# Fitting a helical minibinder to a Ureaplasma methyltransferase

A surface that mixes charged side chains, exposed backbone and small nonpolar patches is awkward to bind, because each polar group that gets covered needs a substitute for the water it loses. That was the problem posed by this site on ribosomal RNA small subunit methyltransferase E from Ureaplasma. All structures and binding effects described here were computed, and none were measured.

Target sequence: MQTYFVNKIKNKRVYLETEDKHHIVNVMRMKVGSQINVVYNNQKYLAEIINLDPLQVNTISFLNTNSELNKEISLFQASIKPSNFEWSVQKATELGIVNFYQLITKYVNDSQLIKTNRVLKIIKEASEQSARTNLMNYYEQTSFSQLIKIASDFDLIIVAYENEQVNYFNDYLTNIKIATKIACVVGPQGGFAIEEIDELKQLTNTIFIKLTKTILRSETASLYLLANLINTCI

Starting binder, 80 residues in two helices: HLSPAQERRAEELKAALYALESRLDGVHKNMKALKFQLQDNPDDPGDVRQAIKDALAGFEQEEDRLMDQAQAHERELAAL

Predicted starting complex, target first:
Amino acid sequence: MQTYFVNKIKNKRVYLETEDKHHIVNVMRMKVGSQINVVYNNQKYLAEIINLDPLQVNTISFLNTNSELNKEISLFQASIKPSNFEWSVQKATELGIVNFYQLITKYVNDSQLIKTNRVLKIIKEASEQSARTNLMNYYEQTSFSQLIKIASDFDLIIVAYENEQVNYFNDYLTNIKIATKIACVVGPQGGFAIEEIDELKQLTNTIFIKLTKTILRSETASLYLLANLINTCI
Amino acid sequence: HLSPAQERRAEELKAALYALESRLDGVHKNMKALKFQLQDNPDDPGDVRQAIKDALAGFEQEEDRLMDQAQAHERELAAL
């Protein structure tokens, strides 16, 4: 059954964006009486096609479902090549991440190539496919200084750091299990500047981990870290 | 098996519904932009942030009005 995230429902009437109307009528070729799911304000509804021309969709009933994690996980993903960045957005959405930040650090290049409207579309489509009940929030062009300013809002900040010699994810399992609001920070392919590491080390709620013995691409590092973290939320 | 007058009214209602959906598209585009500004600029001055919230409330009122008008036309069209 197809699921659509919608921006308005009033008195059972559903407002659908042009792309979703086209998907229903022309791509899926649905008929009067066809049923879909719609999500509005973090609530899922069963809905029905009442008329095709013009398209009219009404809700039938609430669906009592919640697929969201018991932790608030944020990812600060360094801005990388658009295709790899978009892949990271899609996978973070599937894994139940709450907040996704386009992080701008010293060695980030070409951050302007990331198109916010494209990222928001990926989030919507991935949320529909993965049966989420909430849309992941996206924050464009987040500077490193901005990360430092909001760092105290998190119970724990996990920095993936290639030069970490001793500590891996499992060395901090106790800290991770008790934290409810967690930030993950993943750098660009060129890593973090020394001054950036020094600023992060001054934060009392930050841990540094080596992910694997092999060298990971930035988007792979993000997926590996998030997958391990999500396993503590089950 | 609508009368000619009923057919004319049906076409008027359909045209009105398409126009209302176009206006809703515009309202929602503006609301999305304003919501993103609030989310992405937490450090903006309080009076700036309040002005954006007031504009959102205005769009929400227009949205409700347009949704009600569309539902009324849909009910009339179904009754033909």

Each variant was made from, and compared with, the best binder so far, called the parent. Changes were carried forward only where stated.

## The end of helix 2

The first variant combined p.Gln71Tyr and p.Glu74Tyr. Binder Gln71 had hydrogen-bonded to the backbone of target Asn11, while Glu74 had formed a salt bridge with target Arg13 and packed against it and Gln56. The variant was predicted to bind far worse. No reliable pose emerged, so the effects of the two tyrosines could not be separated.

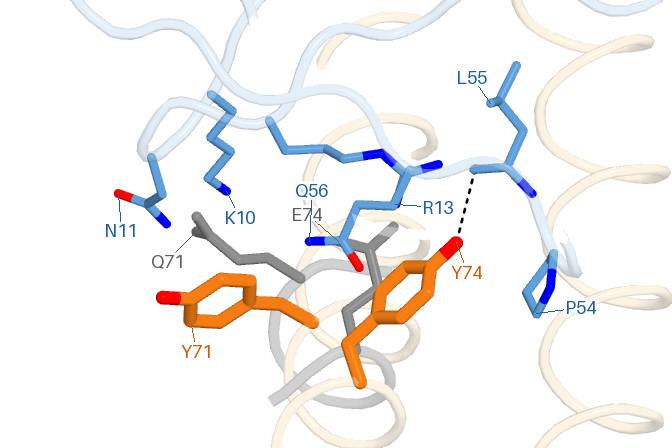
Changes p.Gln71Tyr and p.Glu74Tyr near target Asn11, Arg13 and Gln56, with old side chains gray, new ones orange and target residues blue. Only one of the repeated predictions is pictured each time, with dashes for its possible hydrogen bonds; some don't hold up in repeat predictions, and the text doesn't count them.

Change p.Glu74Met replaced only the glutamate paired with target Arg13. Against the target, it gave a large loss in predicted affinity. The complex could not be modelled with confidence, but methionine cannot form a salt bridge, which suggested that the carboxylate mattered.

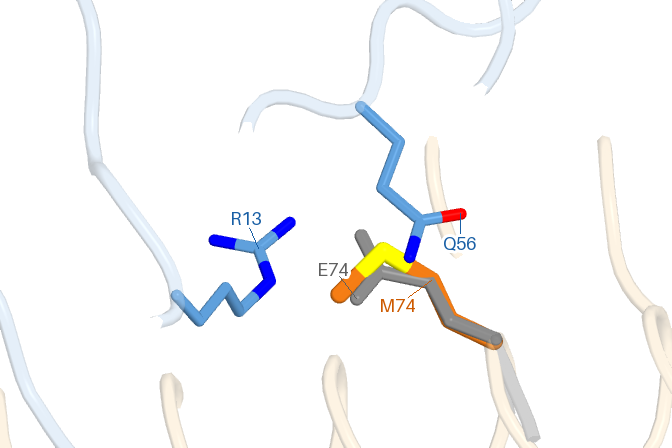
Change p.Glu74Met, overlaid on the parent's pose, with target Arg13 and Gln56.

## The strands around target Tyr138 and Tyr15

In helix 1, p.Gln39Met replaced a glutamine that hydrogen-bonded to the backbone of target Tyr138 and rested against Tyr139. The change appeared neutral in the predictions. Methionine only grazed target Thr116, and binder Asp25 lost its hydrogen bond to target Thr18, so neither hydrogen bond seemed essential.

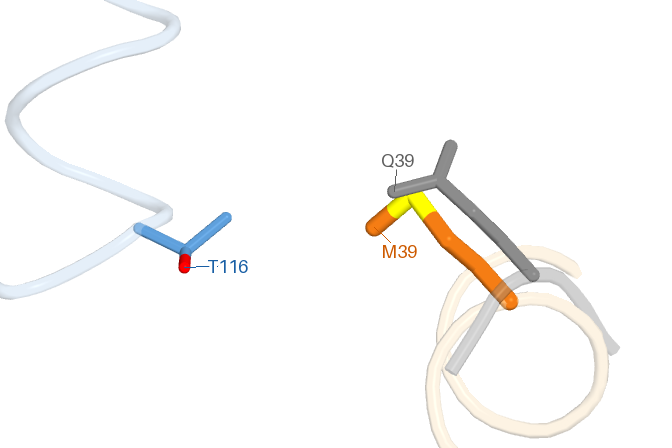
Change p.Gln39Met near target Thr116, with the parent overlaid on the variant's pose.

Changes p.Met67Tyr and p.Gln71Asp came together in helix 2. Met67 had lain across target Lys8, Ile9, Lys10, Arg13 and Tyr15, and Gln71 had bonded to the target's Asn11 backbone. Placed in the parent, the pair shifted predicted binding unfavorably. Tyr67 reached only target Lys8 and Tyr15, while Asp71 engaged target Arg13 and Tyr15. Helix 1 lost contacts with target Asp53 and Pro54, so the local gains may have cost fit elsewhere.

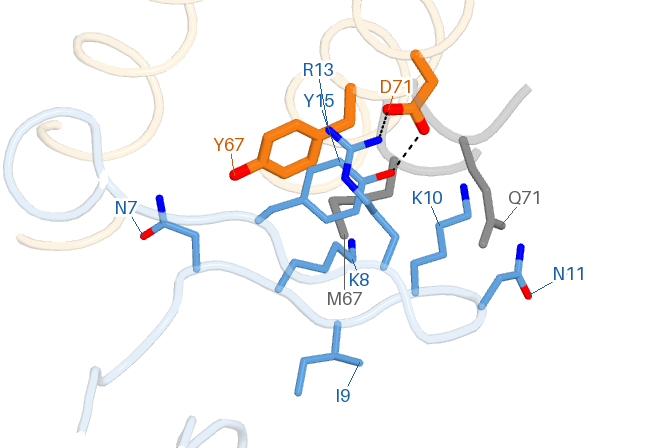
Changes p.Met67Tyr and p.Gln71Asp with target Lys8, Lys10, Asn11, Arg13 and Tyr15.

Change p.Asp40Asn altered a helix 1 aspartate that sat close to target Glu140. This variant was predicted to bind better and became the parent. Asn40 hydrogen-bonded to the backbone of target Tyr138 and Glu140 and packed against Tyr139. The amide probably relieved charge repulsion while adding a hydrogen-bond donor, although contacts also rearranged around target Asn7, Lys8, Lys10 and Tyr15.

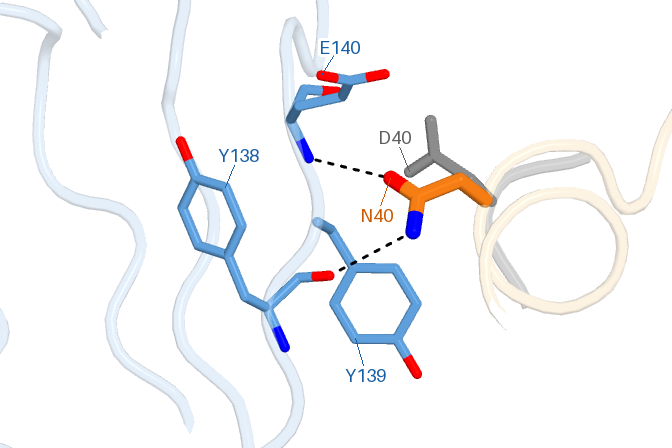
Change p.Asp40Asn beside target Tyr138, Tyr139 and Glu140.

Next door, p.Gln39Lys replaced the glutamine touching target Tyr138 and Tyr139. The result was a large loss in computed affinity, with no dependable pose. Since methionine had been tolerated in the earlier parent, introducing a positive charge was a likelier cause than losing the amide.

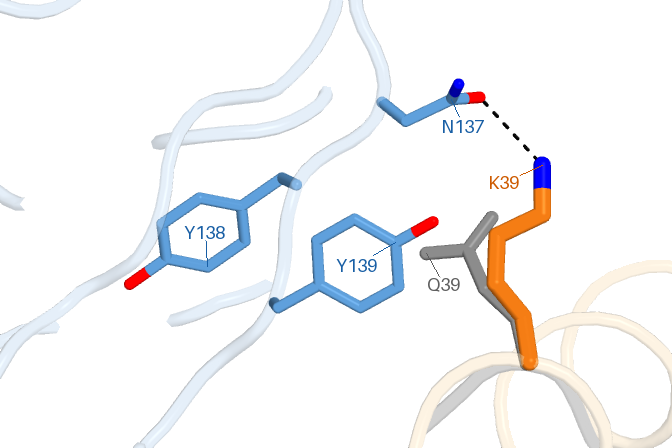
Change p.Gln39Lys beside target Asn137, Tyr138 and Tyr139.

Change p.Glu63Trp replaced a helix 2 glutamate that lay against target Lys8 in a salt bridge. It appeared to compromise modelled binding severely. The binder could not be placed reliably, and either the missing charge or the bulky indole could have been responsible.

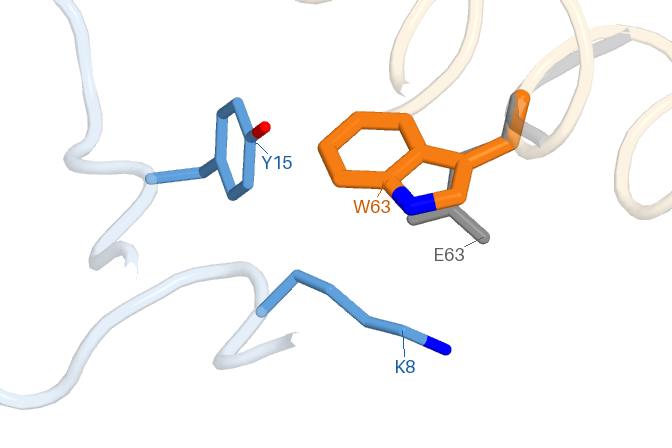
Change p.Glu63Trp, overlaid on the parent's pose, with target Lys8 and Tyr15.

## Along helix 1 and across to helix 2

Change p.Leu17Ile altered a helix 1 leucine resting on target Pro54. In the parent, it shifted predicted binding favorably, and it was carried forward alongside Asn40. Isoleucine touched the same proline, so the contacts did not explain the gain.

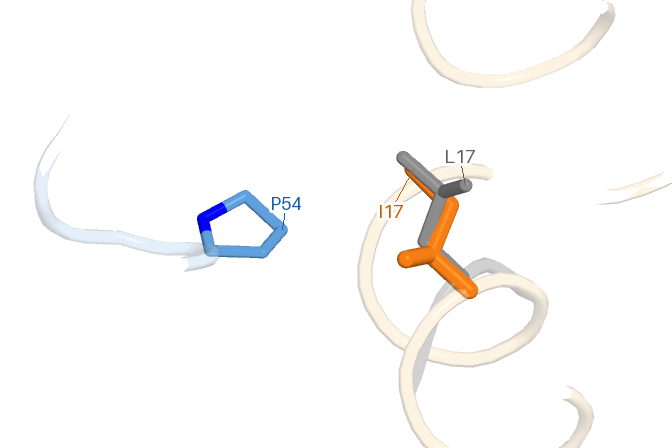
Change p.Leu17Ile next to target Pro54.

Another variant paired p.Phe36Ser with p.Asp68Ile. Phe36, in helix 1, had nestled against target Thr116, Leu120, Tyr138 and Glu140, and Asp68, in helix 2, had formed a salt bridge with target Lys10. The variant was expected to bind far worse, and its placement was uncertain. Losing the ring, the charge or both could have accounted for that.

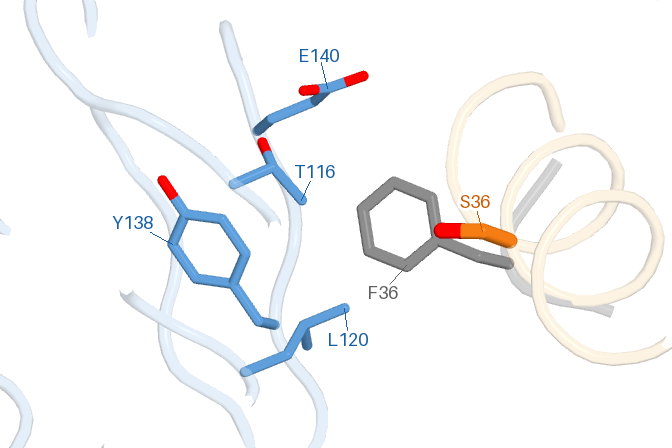
Change p.Phe36Ser, overlaid on the parent's pose, with target Thr116, Leu120, Tyr138 and Glu140.

Changes p.Tyr18Val and p.Asn40Val lay far apart on helix 1. Tyr18 had hydrogen-bonded to target Asp53 and covered Pro54, while Asn40 had bonded to the target backbone at Tyr138 and Glu140. Together they gave a large loss in predicted affinity. Val18 made no lasting contact, Val40 kept only the packing against target Tyr139, and binder Phe36 lost touch with target Glu140. Valine's inability to form side-chain hydrogen bonds may have mattered at either site.

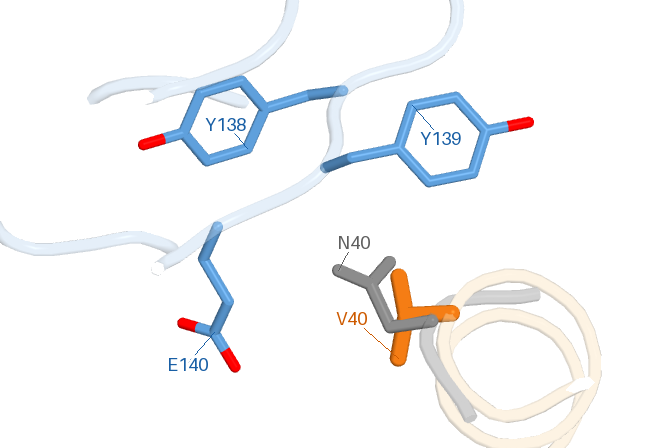
Change p.Asn40Val with target Tyr138, Tyr139 and Glu140.

Change p.Met67Asp replaced the helix 2 methionine, which in this parent touched target Lys8, Lys10 and Tyr15. It appeared to weaken computed binding greatly. Asp67 formed a salt bridge with target Lys8 and still met Tyr15, but no longer reached Lys10. The ion pair probably failed to repay the lost nonpolar packing and the cost of stripping water from a carboxylate.

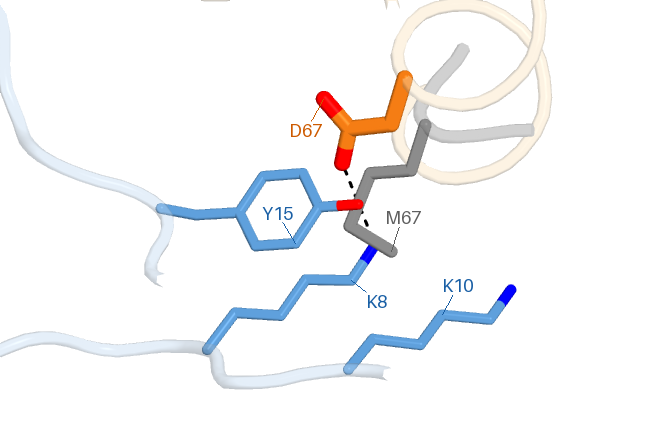
Change p.Met67Asp with target Lys8, Lys10 and Tyr15.

Changes p.Tyr18Lys and p.Asn40Leu replaced the tyrosine on target Asp53 and Pro54 and the asparagine along target Tyr138 to Glu140. Introduced into the parent, they shifted predicted binding sharply for the worse. Lys18 scarcely reached target Asp53 despite their opposite charges, and Leu40 simply leaned on target Glu140. As with the valines, lost hydrogen bonds and ring packing were plausible causes, with neither position isolated.

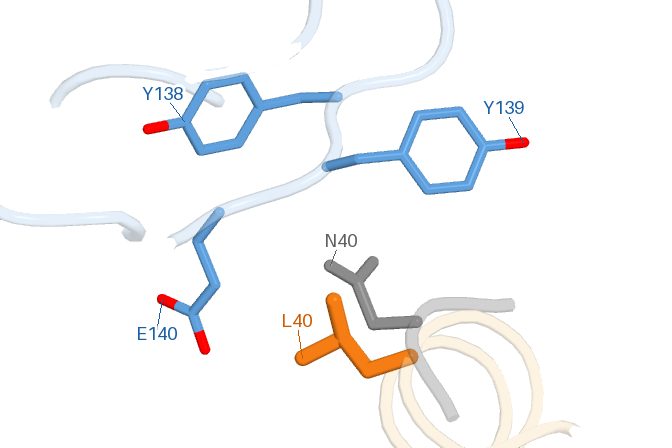
Change p.Asn40Leu with target Tyr138, Tyr139 and Glu140.

Change p.Phe36Met replaced the ring lying against target Thr116, Leu120, Tyr138 and Glu140. The variant was predicted to bind worse. Methionine only brushed target Thr116 and Tyr138, and binder Asn40 lost its bond to the target's Tyr138 backbone. Hydrophobicity alone seemed insufficient here, perhaps because a broad, rigid ring both filled the patch and steadied its neighbor.

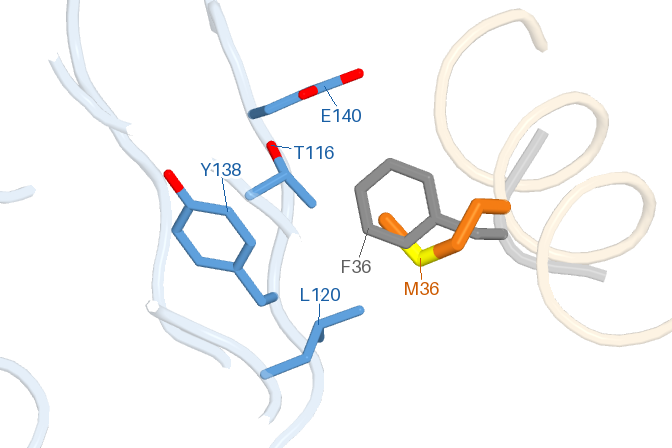
Change p.Phe36Met with target Thr116, Leu120, Tyr138 and Glu140.

## Around target Arg13 and the interface margins

One variant joined p.Glu21Asp with p.Leu77Met. Binder Glu21, in helix 1, had formed salt bridges with target Arg13 and Lys21, while Leu77, in helix 2, had only skimmed target Pro54. Predicted affinity was essentially unchanged. Asp21 kept the salt bridges and Met77 settled against target Pro54, suggesting that a shorter acid could serve, at least in this pairing.

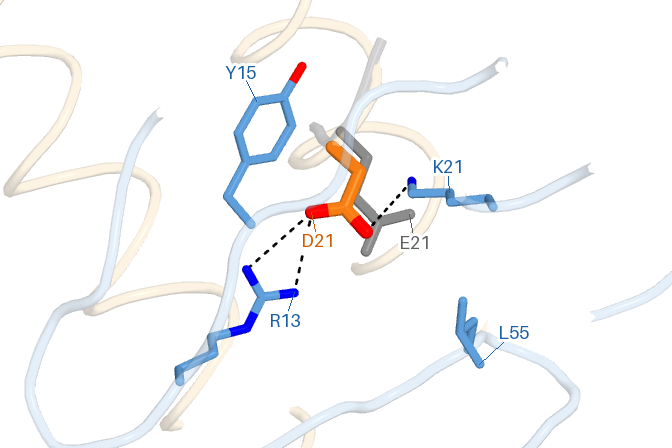
Change p.Glu21Asp with target Arg13, Tyr15, Lys21 and Leu55.

Change p.Asp47Ala altered a residue early in helix 2 that had no persistent contact with the target. It appeared neutral for modelled binding. Alanine made no lasting contact either, as would be expected outside the interface.

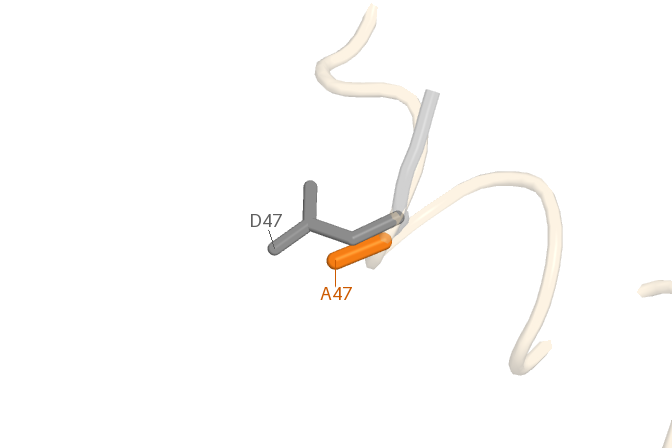
Change p.Asp47Ala, with no target residue near enough to draw.

Changes p.Met67Val and p.Ala70Ile sat a turn apart on helix 2. Met67 had touched target Lys8, Lys10 and Tyr15, whereas Ala70 had no regular partner. In the parent, the pair shifted predicted binding favorably, and both were kept. Val67 packed against target Lys10 and Tyr15, Ile70 joined it on Tyr15, and binder Gln71 gained hydrogen bonds to target Asn11 and the Lys10 backbone. The branched side chains may have covered the tyrosine better together, but neither was tried alone.

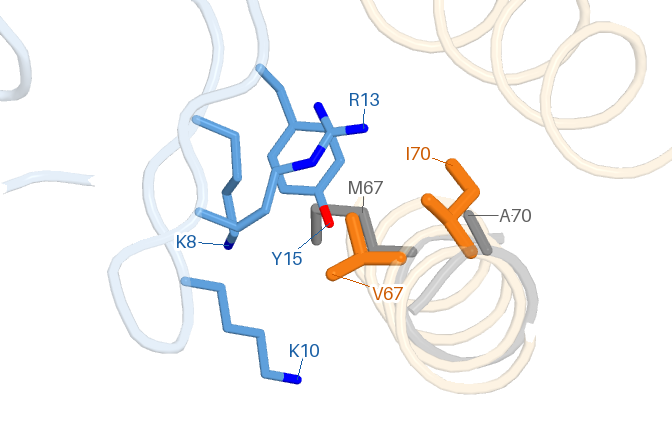
Changes p.Met67Val and p.Ala70Ile with target Lys8, Lys10, Arg13 and Tyr15.

Changes p.Lys14Asp and p.Asp68Met affected both helices. Lys14 had formed a salt bridge with target Asp53 and rested on Pro54, and Asp68 had paired with target Lys10. The variant was predicted to bind far worse and gave no trustworthy pose. An acid facing target Asp53 could have been repelled, and methionine could not replace the ion pair at position 68, so either may have contributed.

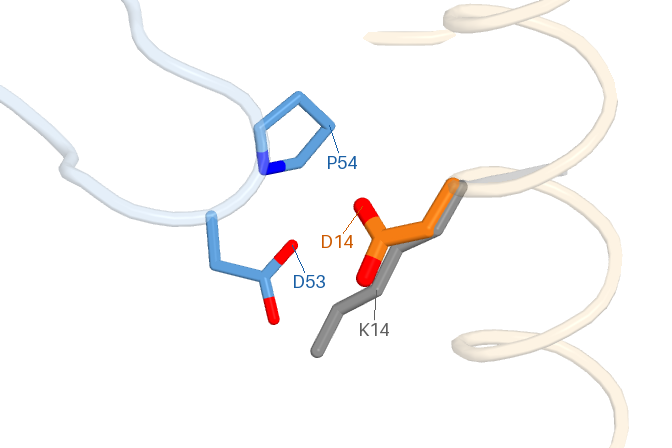
Change p.Lys14Asp, overlaid on the parent's pose, with target Asp53 and Pro54.

Changes p.Lys14Tyr and p.Glu74Asn replaced the lysine at target Asp53 and Pro54 and the glutamate at target Arg13 and Gln56. The outcome was a large loss in computed affinity, and the binding geometry was unresolved. Each change removed a salt-bridging charge, which fitted the earlier p.Glu74Met result but left the role of Lys14 unproven.

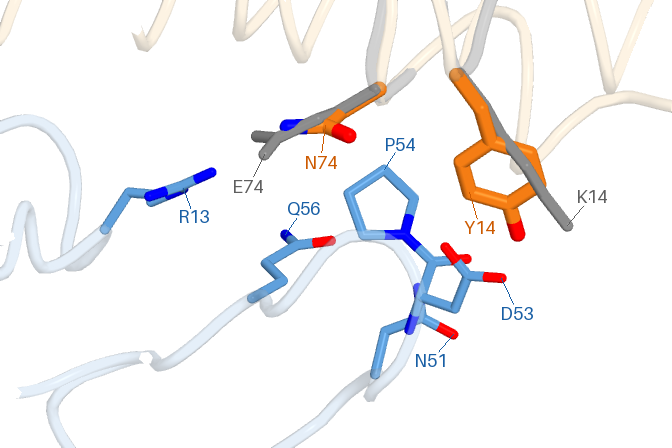
Changes p.Lys14Tyr and p.Glu74Asn, overlaid on the parent's pose, with target Arg13, Asp53, Pro54 and Gln56.

## The whole interface

The best design carried p.Leu17Ile, p.Asp40Asn, p.Met67Val and p.Ala70Ile. It was predicted to bind far better than the starting binder, with a confidently modelled interface.

Its sequence: HLSPAQERRAEELKAAIYALESRLDGVHKNMKALKFQLQNNPDDPGDVRQAIKDALAGFEQEEDRLVDQIQAHERELAAL

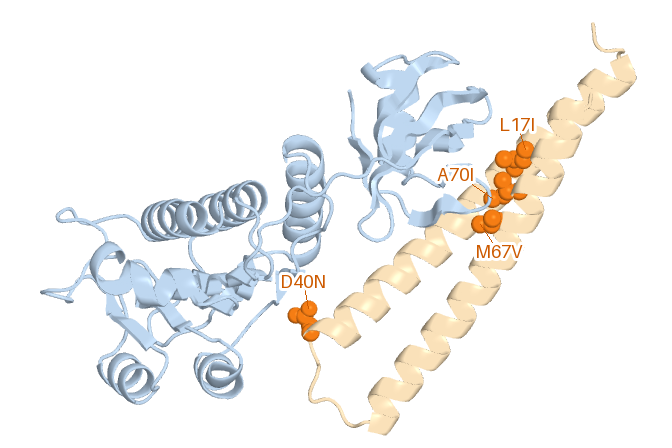
The final complex, with the target pale blue, the binder pale orange and side chains that differ from the start as orange spheres.

On helix 1, the predictions favored a phenyl ring at position 36, against target Thr116, Leu120 and Tyr138, and a neutral amide at 40 to bond with the target backbone beside Glu140. Isoleucine was preferred to leucine at 17, on target Pro54. Binder Lys14 and Tyr18 also looked worth keeping opposite target Asp53, although they were changed only in pairs.

On helix 2, they favored branched nonpolar residues at 67 and 70 together over target Tyr15, with Gln71 supplying hydrogen bonds. Acids at 63 and 74 suited target Lys8 and Arg13, and less direct evidence supported one at 68 for target Lys10.

Methionine at binder position 39, alanine at 47 and the Asp21 and Met77 pair were tolerated without predicted benefit. The predictions argued against an acid at 40 or 67, lysine at 39, loss of the ring at 36, and trading the acids that faced the target's basic strands for uncharged side chains.